# Reshaping a minibinder against a Bacteroidales SmpA/OmlA lipoprotein

The starting design is a helical, highly charged minibinder of 92 residues, and the prediction finds no reliable place for it on its target. That target is a lipoprotein SmpA/OmlA domain-containing protein from Bacteroidales, or possibly one domain of it.

Target sequence: MKKIFFAFLVAFTLAACGPVYNTQLKQVELGMTQREIVSLMGDKYSVVDQRSNGDQTLEYVDKFKNHWYFVFVNGQLNKWYKETEK

Starting design: EEEEEEDDDLSDEELLEKARELIKSGGDDDEKDARLRLRIARRVKKSKSLAKRVLRIIREIIDDDELEGEFSSLEYSIKNYLEKEEEEEEKK

The predicted pose of the binder on its target:
């Protein structure tokens, strides 16, 4: 029964382009290093904030136009969140 | 080499009080608030009861529509932990 349901859901995704991060986001943990996050999320990010003390904020944009921000403090992921484009 | 490993000496009630203060203030990106946030995230993974209490505090102080900022990542981390625990219990 559930297999038929999955076939219908796959048909809805054909129009989408760009990266999808759902499974990766479930593995993100606070305290990860930037290298660990890039290993998990990939290298398609932008550095949108860079401080002289080494703190950085990375941005990933998925195919749904969510902007995912990963904020690093002292080399460790301190928070991450999304903002949706209008 | 020292204080981050000693964070376990806070009682659950002390941690919850500090979490409530952090959540009410919105938390800044300074080093003090960053350390506290990581301490909370680590402690909730040691106790399902503590994780549920922190999640309740987040939802009491911040409406669901306002959980798009820094505390949505802490909420997400806690929800993932609790979902993982429920899956393991079902398998027994």
């Amino acid at each position: 029964m559930k297999k038929i349901f999955f076939a219908f859901l796959v048909a809805f995704t054909l129009a989408a382009c760009g990266p999808v991060y759902n499974t990766q986001l479930k593995q993100v943990e606070l305290g990860m290093t930037q290298r660990e996050i890039v290993s998990l999320m990939g290298d398609k990010y932008s550095v949108v904030d860079q401080r002289s003390n080494g703190d950085q904020t990375l941005e990933y944009v998925d195919k749904f136009k969510n902007h995912w921000y990963f904020v690093f403090v002292n080399g460790q992921l301190n928070k991450w969140y999304k903002e949706t484009e209008k | 080499e020292e204080e981050e490993e000693e964070d376990d000496d806070l009682s659950d009630e002390e941690l919850l009080e500090k979490a409530r203060e952090l959540i009410k203030s919105g938390g800044d990106d300074d080093e003090k608030d960053a350390r506290l946030r990581l301490r909370i995230a680590r402690r909730v993974k040691k106790s399902k009861s503590l994780a549920k209490r922190v999640l309740r505090i987040i939802r009491e102080i911040i409406d669901d529509d306002e959980l798009e900022g820094e505390f949505s990542s802490l909420e997400y981390s806690i929800k993932n932990y609790l979902e993982k625990e429920e899956e393991e219990e079902e398998k027994k």

Every structure and outcome here comes from a prediction, with nothing measured at the bench. Each trial modifies the best design so far, called the reference, and is compared with it. Target residues are always labelled as such; all others belong to the binder.

## Trial 1: L38Q and K84R

L38 lies in helix 2 and K84 in helix 4, and with the binder unplaced, neither has assignable contacts. The variant scores below the reference and is set aside. It has no reliable placement either, so contacts cannot explain the drop.

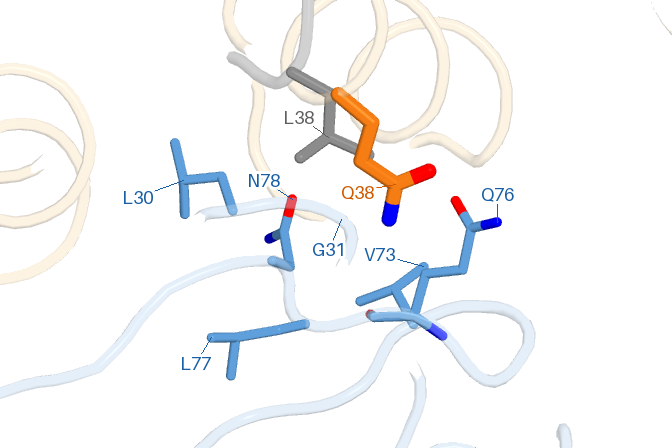
L38Q, with the old side chain in gray, the new one in orange, and target residues including L30, V73 and Q76 in blue. These views use one predicted model apiece and draw its polar contacts as dashes; the text follows the consensus of the predictions, so the two can differ.

## Trial 2: A41I and E70W

Larger hydrophobic side chains replace A41 in helix 2 and E70 in helix 4, both without a defined partner. Computed binding goes down, and the starting design remains the reference. The placement is still uncertain, which leaves no structural basis for blaming either change.

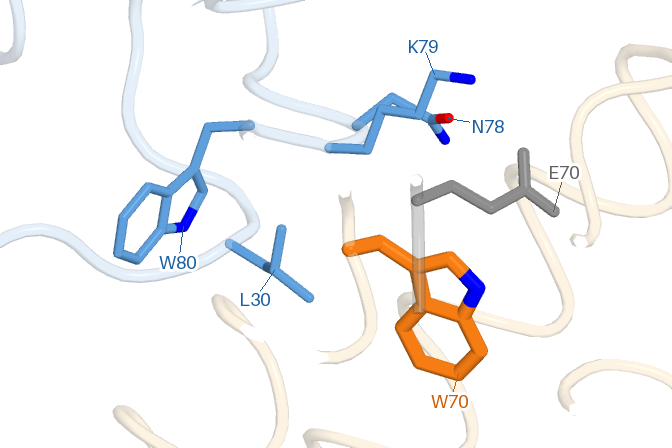
E70W with target L30, N78, K79 and W80.

## Trial 3: G69R and S72Q

G69 and S72, about a turn apart in helix 4, have no dependable contacts, and both receive longer polar side chains. The result is a better predicted binder and becomes the reference.

The binder now takes a definite position. R69 lies against target Y81 and forms a salt bridge with target E83, while Q72 only grazes target Y81 and K82. Arginine plausibly suits this strand because it can cover an aromatic ring while reaching a nearby carboxylate. Replacing glycine may also steady the helix, though neither change is tested alone.

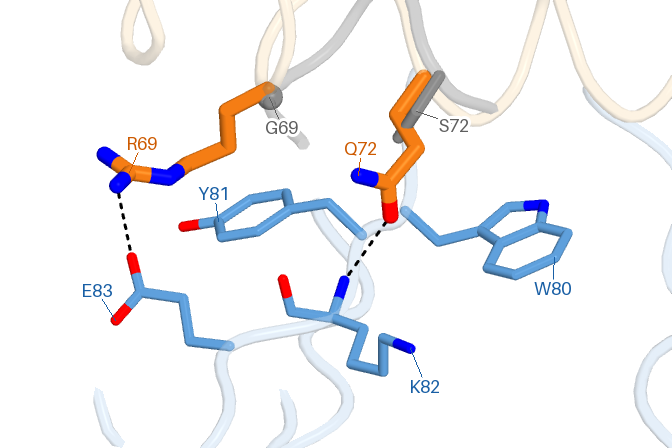
G69R and S72Q with target W80, Y81, K82 and E83.

## Trial 4: D29F and E88A

D29, in a loop, forms a salt bridge with target R51, while E88 in helix 4 has no lasting contact. Computed binding is essentially unchanged, and the reference stays. Neither new side chain holds onto the target. The lost bridge appears to contribute little, as is common for exposed charge pairs.

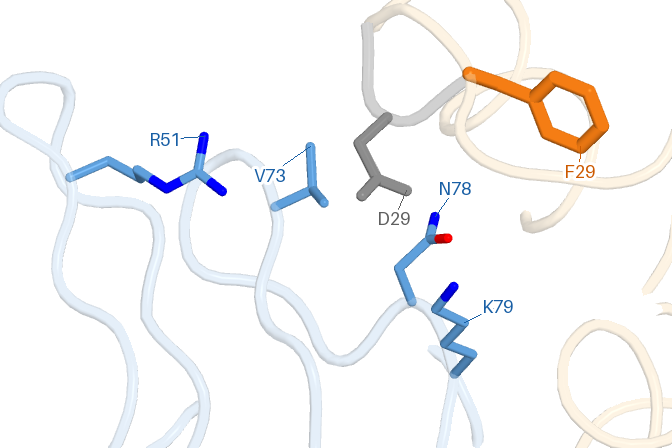
D29F with target R51, V73, N78 and K79.

## Trial 5: A34E, R37K and R42A

All three changes fall in helix 2. A34 rests on target V73 and hydrogen-bonds through its backbone to target N78. R37 both touches and hydrogen-bonds to that asparagine, and R42 brushes target G31 and Q76.

The variant scores far below the reference and is dropped. It no longer docks reliably. Putting a carboxylate against a valine is a likely cost, and lysine may not reproduce arginine's hydrogen bonding, but the three effects cannot be separated.

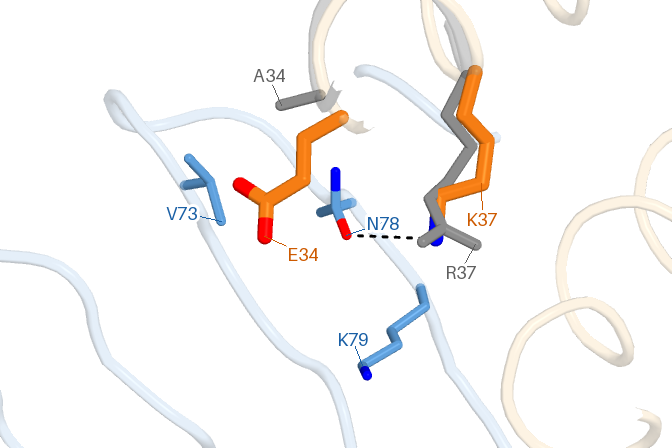
A34E and R37K with target V73, N78 and K79.

## Trial 6: E1D and Q72P

E1, at the N-terminus, has no persistent partner, and Q72 lightly touches target Y81 and K82. This is a poorer predicted binder, so neither change is kept. Its placement becomes uncertain. Proline is the natural suspect, since it lacks the amide hydrogen a helix needs and could distort helix 4 beside the target strand.

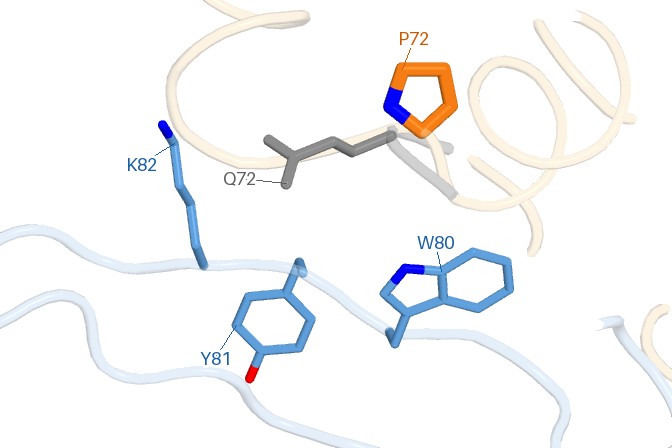
Q72P with target W80, Y81 and K82.

## Trial 7: S73G, S77T and Y81W

In helix 4, S73 sits against target K79 and W80 and hydrogen-bonds to the latter's backbone. S77 and the binder's own Y81 make no consistent contact. Computed binding goes up, and all three changes are carried forward.

G73 makes a backbone-to-backbone hydrogen bond with target W80, T77 just reaches target V28 and W80, and W81 remains unengaged. Elsewhere, Y76 settles against target L25 and K26, while R37 stops packing against target N78. Glycine usually costs helix stability, but here the missing side chain may let the two backbones approach more closely.

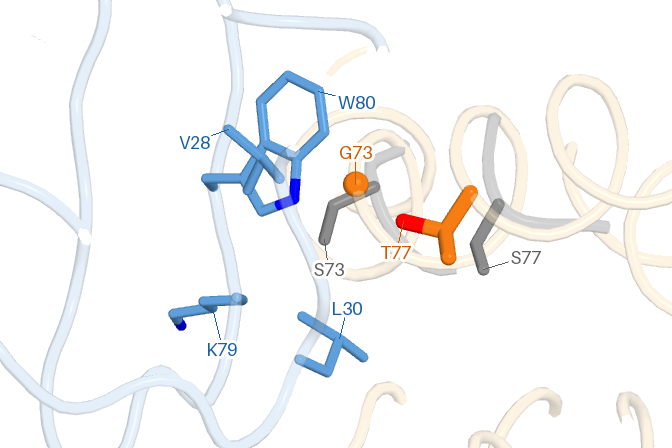
S73G and S77T with target V28, L30, K79 and W80.

## Trial 8: E31M, E70I and Q72N

E31 in helix 2 hydrogen-bonds to target N74, and E70 lies along target K79 in a salt bridge. Q72 by now rests on target Y81 and bonds to the backbone of target K82.

Computed binding falls sharply, and the reference stands. The variant has no trustworthy placement. Methionine and isoleucine cannot replace the carboxylates' polar interactions, and asparagine shortens the reach of position 72, so several attachments probably weaken together.

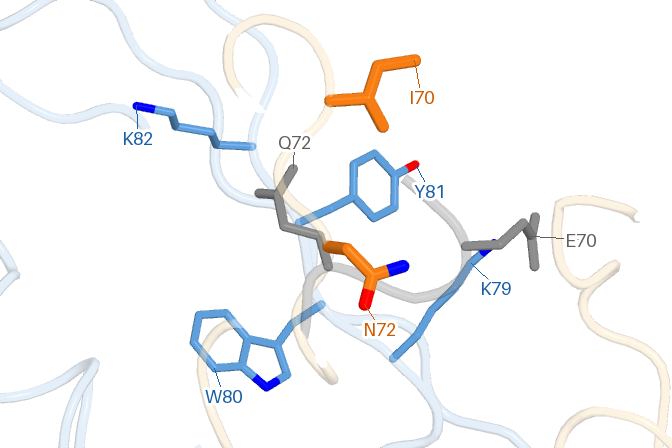
Q72N and E70I with target K79, W80, Y81 and K82.

## Trial 9: Y76L, E83D and K84R

Y76 contacts target L25, K26 and W80. Farther along helix 4, the binder's E83 and K84 have no stable partners. The variant scores above the reference and replaces it.

L76 keeps only the contact with target W80, and D83 stays free. R84 forms a salt bridge with target E29 and a hydrogen bond to the backbone of target K26. T77 now meets target E29 and bonds to the backbone of target L30, while R37 leans on target K79.

The smaller leucine may let the helix settle toward this target loop, with arginine fastening it. K84R also appears in the poorer variant of trial 1, so any benefit may require a docked helix, or may be masked there by L38Q.

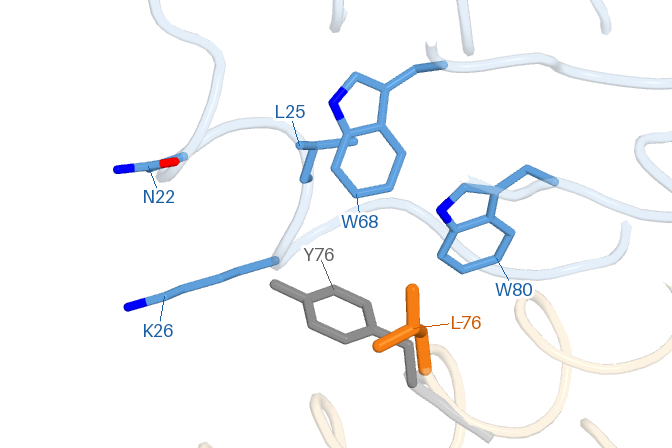
Y76L with target L25, K26, W68 and W80.

## Trial 10: E31D, L74V and N80I

E31 only skims target N74 at this stage. In helix 4, L74 rests against target L30, while N80 touches target K26 and hydrogen-bonds to the backbone of target L25.

This is a much poorer predicted binder and is discarded. The defined docking is lost. Isoleucine cannot supply asparagine's side-chain hydrogen bond, and valine may fall short of target L30. Two more beta-branched residues could also weaken the helix.

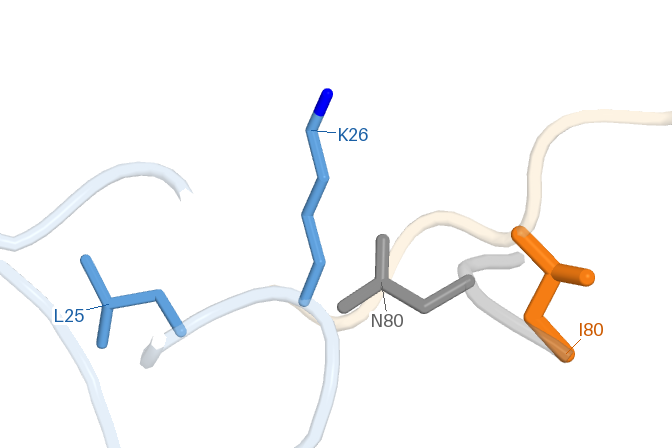
N80I with target L25 and K26, shown with the variant superimposed on the reference's pose.

## Trial 11: E31I, Q72N and N80D

E31 has its marginal contact with target N74. The amides Q72 and N80 bond to the target backbone at K82 and L25, respectively. The variant scores well below the reference, a large loss, and is not kept.

It does stay docked. I31 packs against target N74, and N72 still touches target Y81 but bonds to the backbone of target W80 instead. D80 touches target K26 without the bond to target L25, probably because aspartate cannot donate a hydrogen bond to a carbonyl. D29 gains a bond to target N78, but packing is lost between R37 and target K79 and between T77 and target E29. Both the length and the donor chemistry of the amides may matter.

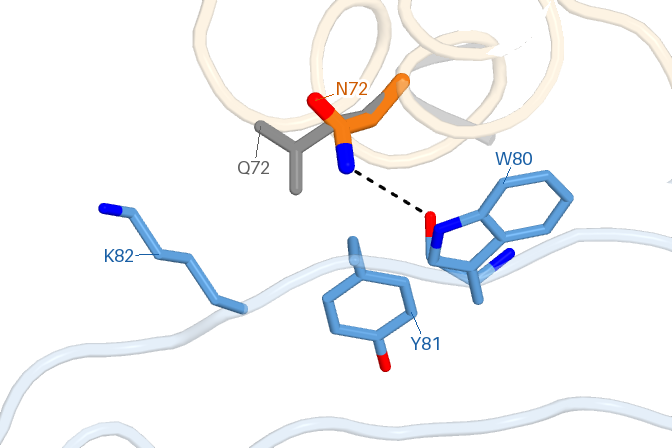
Q72N with target W80, Y81 and K82.

## Trial 12: R37M and L76K

R37 lies against target K79, and L76 against target W80. Computed binding drops steeply, leaving the reference in place. The prediction can no longer position the binder with confidence. Lysine brings a charge to a contact that leucine serves hydrophobically, which may be the problem, although losing arginine's polar head could also contribute.

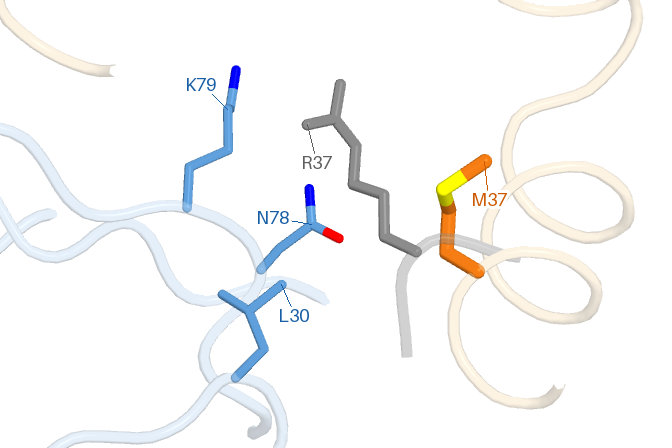
R37M with target L30, N78 and K79, shown with the variant overlaid on the reference's pose.

## Trial 13: R69W and G73V

R69 spans target Y81 and E83, pairing with the latter's charge, and G73 makes its backbone bond to target W80. The variant is a far poorer predicted binder and goes no further. No reliable complex emerges. Tryptophan forfeits the salt bridge, and valine adds bulk where the backbones meet, so either could account for the loss.

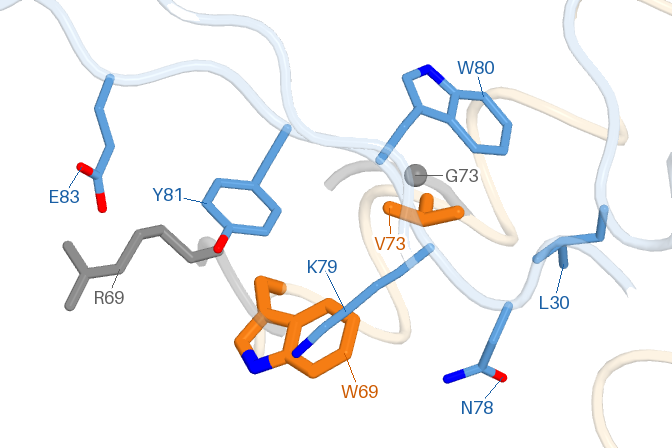
R69W and G73V with target residues including K79, W80, Y81 and E83.

## Trial 14: E70K and L76V

E70 pairs with target K79, while L76 leans on target W80. Computed binding goes down a long way, and the reference is retained.

The binder stays placed, but K70 scarcely reaches target K79. V76 still contacts target W80, yet T77 loses its contacts with target E29 and L30, and N80 loses its bond to target L25. Turning an attraction into a repulsion is a likely cause, and the shorter valine may also alter how the helix sits.

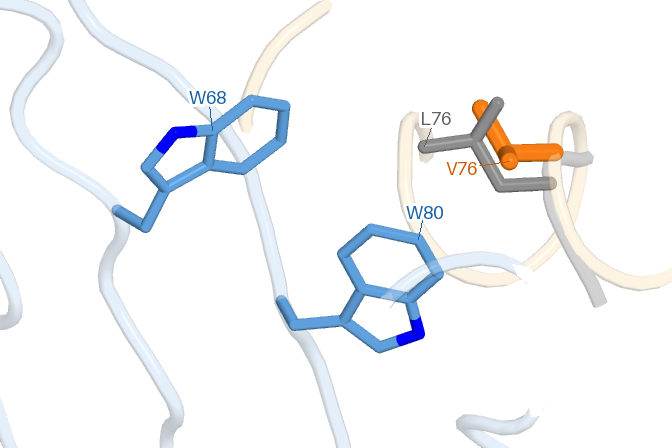
L76V with target W68 and W80.

## Trial 15: E2S and A34I

E2, in the N-terminal loop, has no regular contact, and A34 now only grazes target V73 and N78. The variant is a better predicted binder, and both changes enter the reference.

S2 remains unengaged, whereas I34 packs against both target residues and bonds through its backbone to target N78. The larger hydrophobic side chain probably fills space that alanine leaves open, though its effect is not isolated.

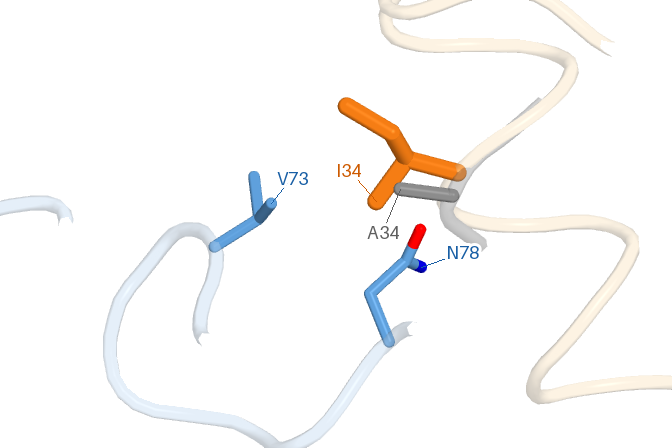
A34I with target V73 and N78.

## Trial 16: I34Q and G73W

I34 sits on target V73 and N78, and G73 is bonded through its backbone to target W80. The variant scores far below the reference and is set aside.

Q34 makes only glancing contacts around target V73 and N78. W73 keeps the backbone-to-backbone bond and touches target L30, K79 and W80. D29 loses a salt bridge it has formed with target K79, and R37 leaves that lysine to bond with the backbone of target N78. The tryptophan's added contacts may come at the price of disturbing its neighbours' fit, while glutamine gives up hydrophobic packing.

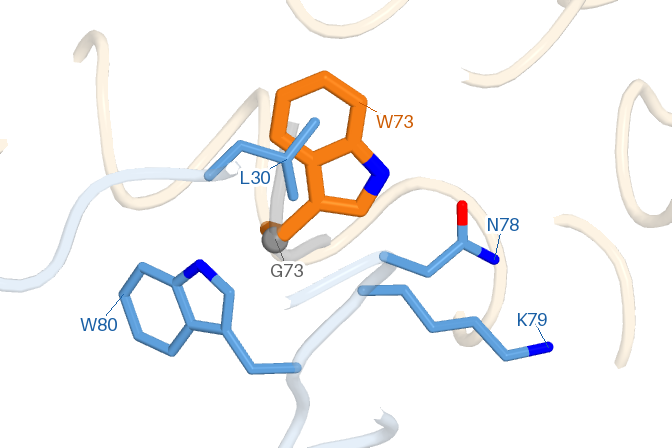
G73W with target L30, N78, K79 and W80.

## The resulting design

The best design is the one from trial 15, a far better predicted binder than the start, with a confidently modelled interface. It carries E2S, A34I, G69R, S72Q, S73G, Y76L, S77T, Y81W, E83D and K84R.

Final sequence: ESEEEEDDDLSDEELLEKARELIKSGGDDDEKDIRLRLRIARRVKKSKSLAKRVLRIIREIIDDDELEREFQGLELTIKNWLDREEEEEEKK

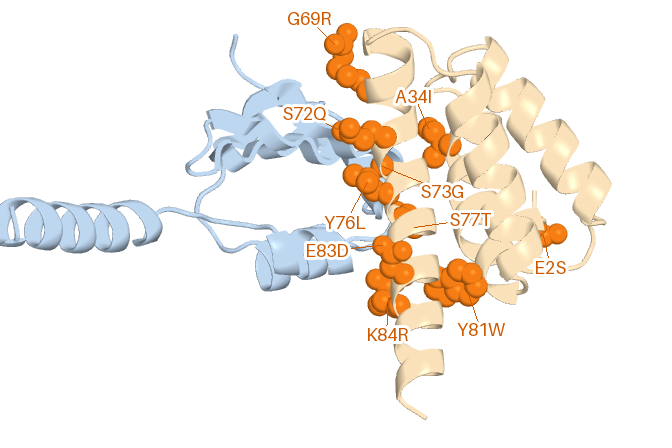
The final complex, with the target in pale blue, the binder in pale orange, and side chains that differ from the start as orange spheres.

## What this target wants from a binder

The predictions favor a helix running along the target strand from K79 to E83 and on to the target's L25 to L30 segment. Because the changes come in groups, the preferences at single positions are inferences.

On helix 4, the favored charges complement the target: R69 faces target E83, E70 faces target K79, and R84 faces target E29. Glutamine at 72, threonine at 77 and asparagine at 80 hydrogen-bond to the target backbone. Between them, the predictions favor glycine at 73 for close approach, with leucines at 74 and 76 against target L30 and W80.

Helix 2 adds hydrophobic packing, with I34 on target V73, and L38 and A41 on target L30. R37 packs along target K79 despite their like charges, while K45 pairs with target E29 and the loop residue D29 with target K79.

The poorer predicted binders suggest avoiding bulk at 73, proline or a shortened amide at 72, loss of the charges at 69 and 70, and loss of the donor at 80. They also argue against polar side chains at 34, valine at 74 or 76, and lysine at 76. Every variant replacing E31 or R37 scores far lower too, although their individual roles remain unresolved.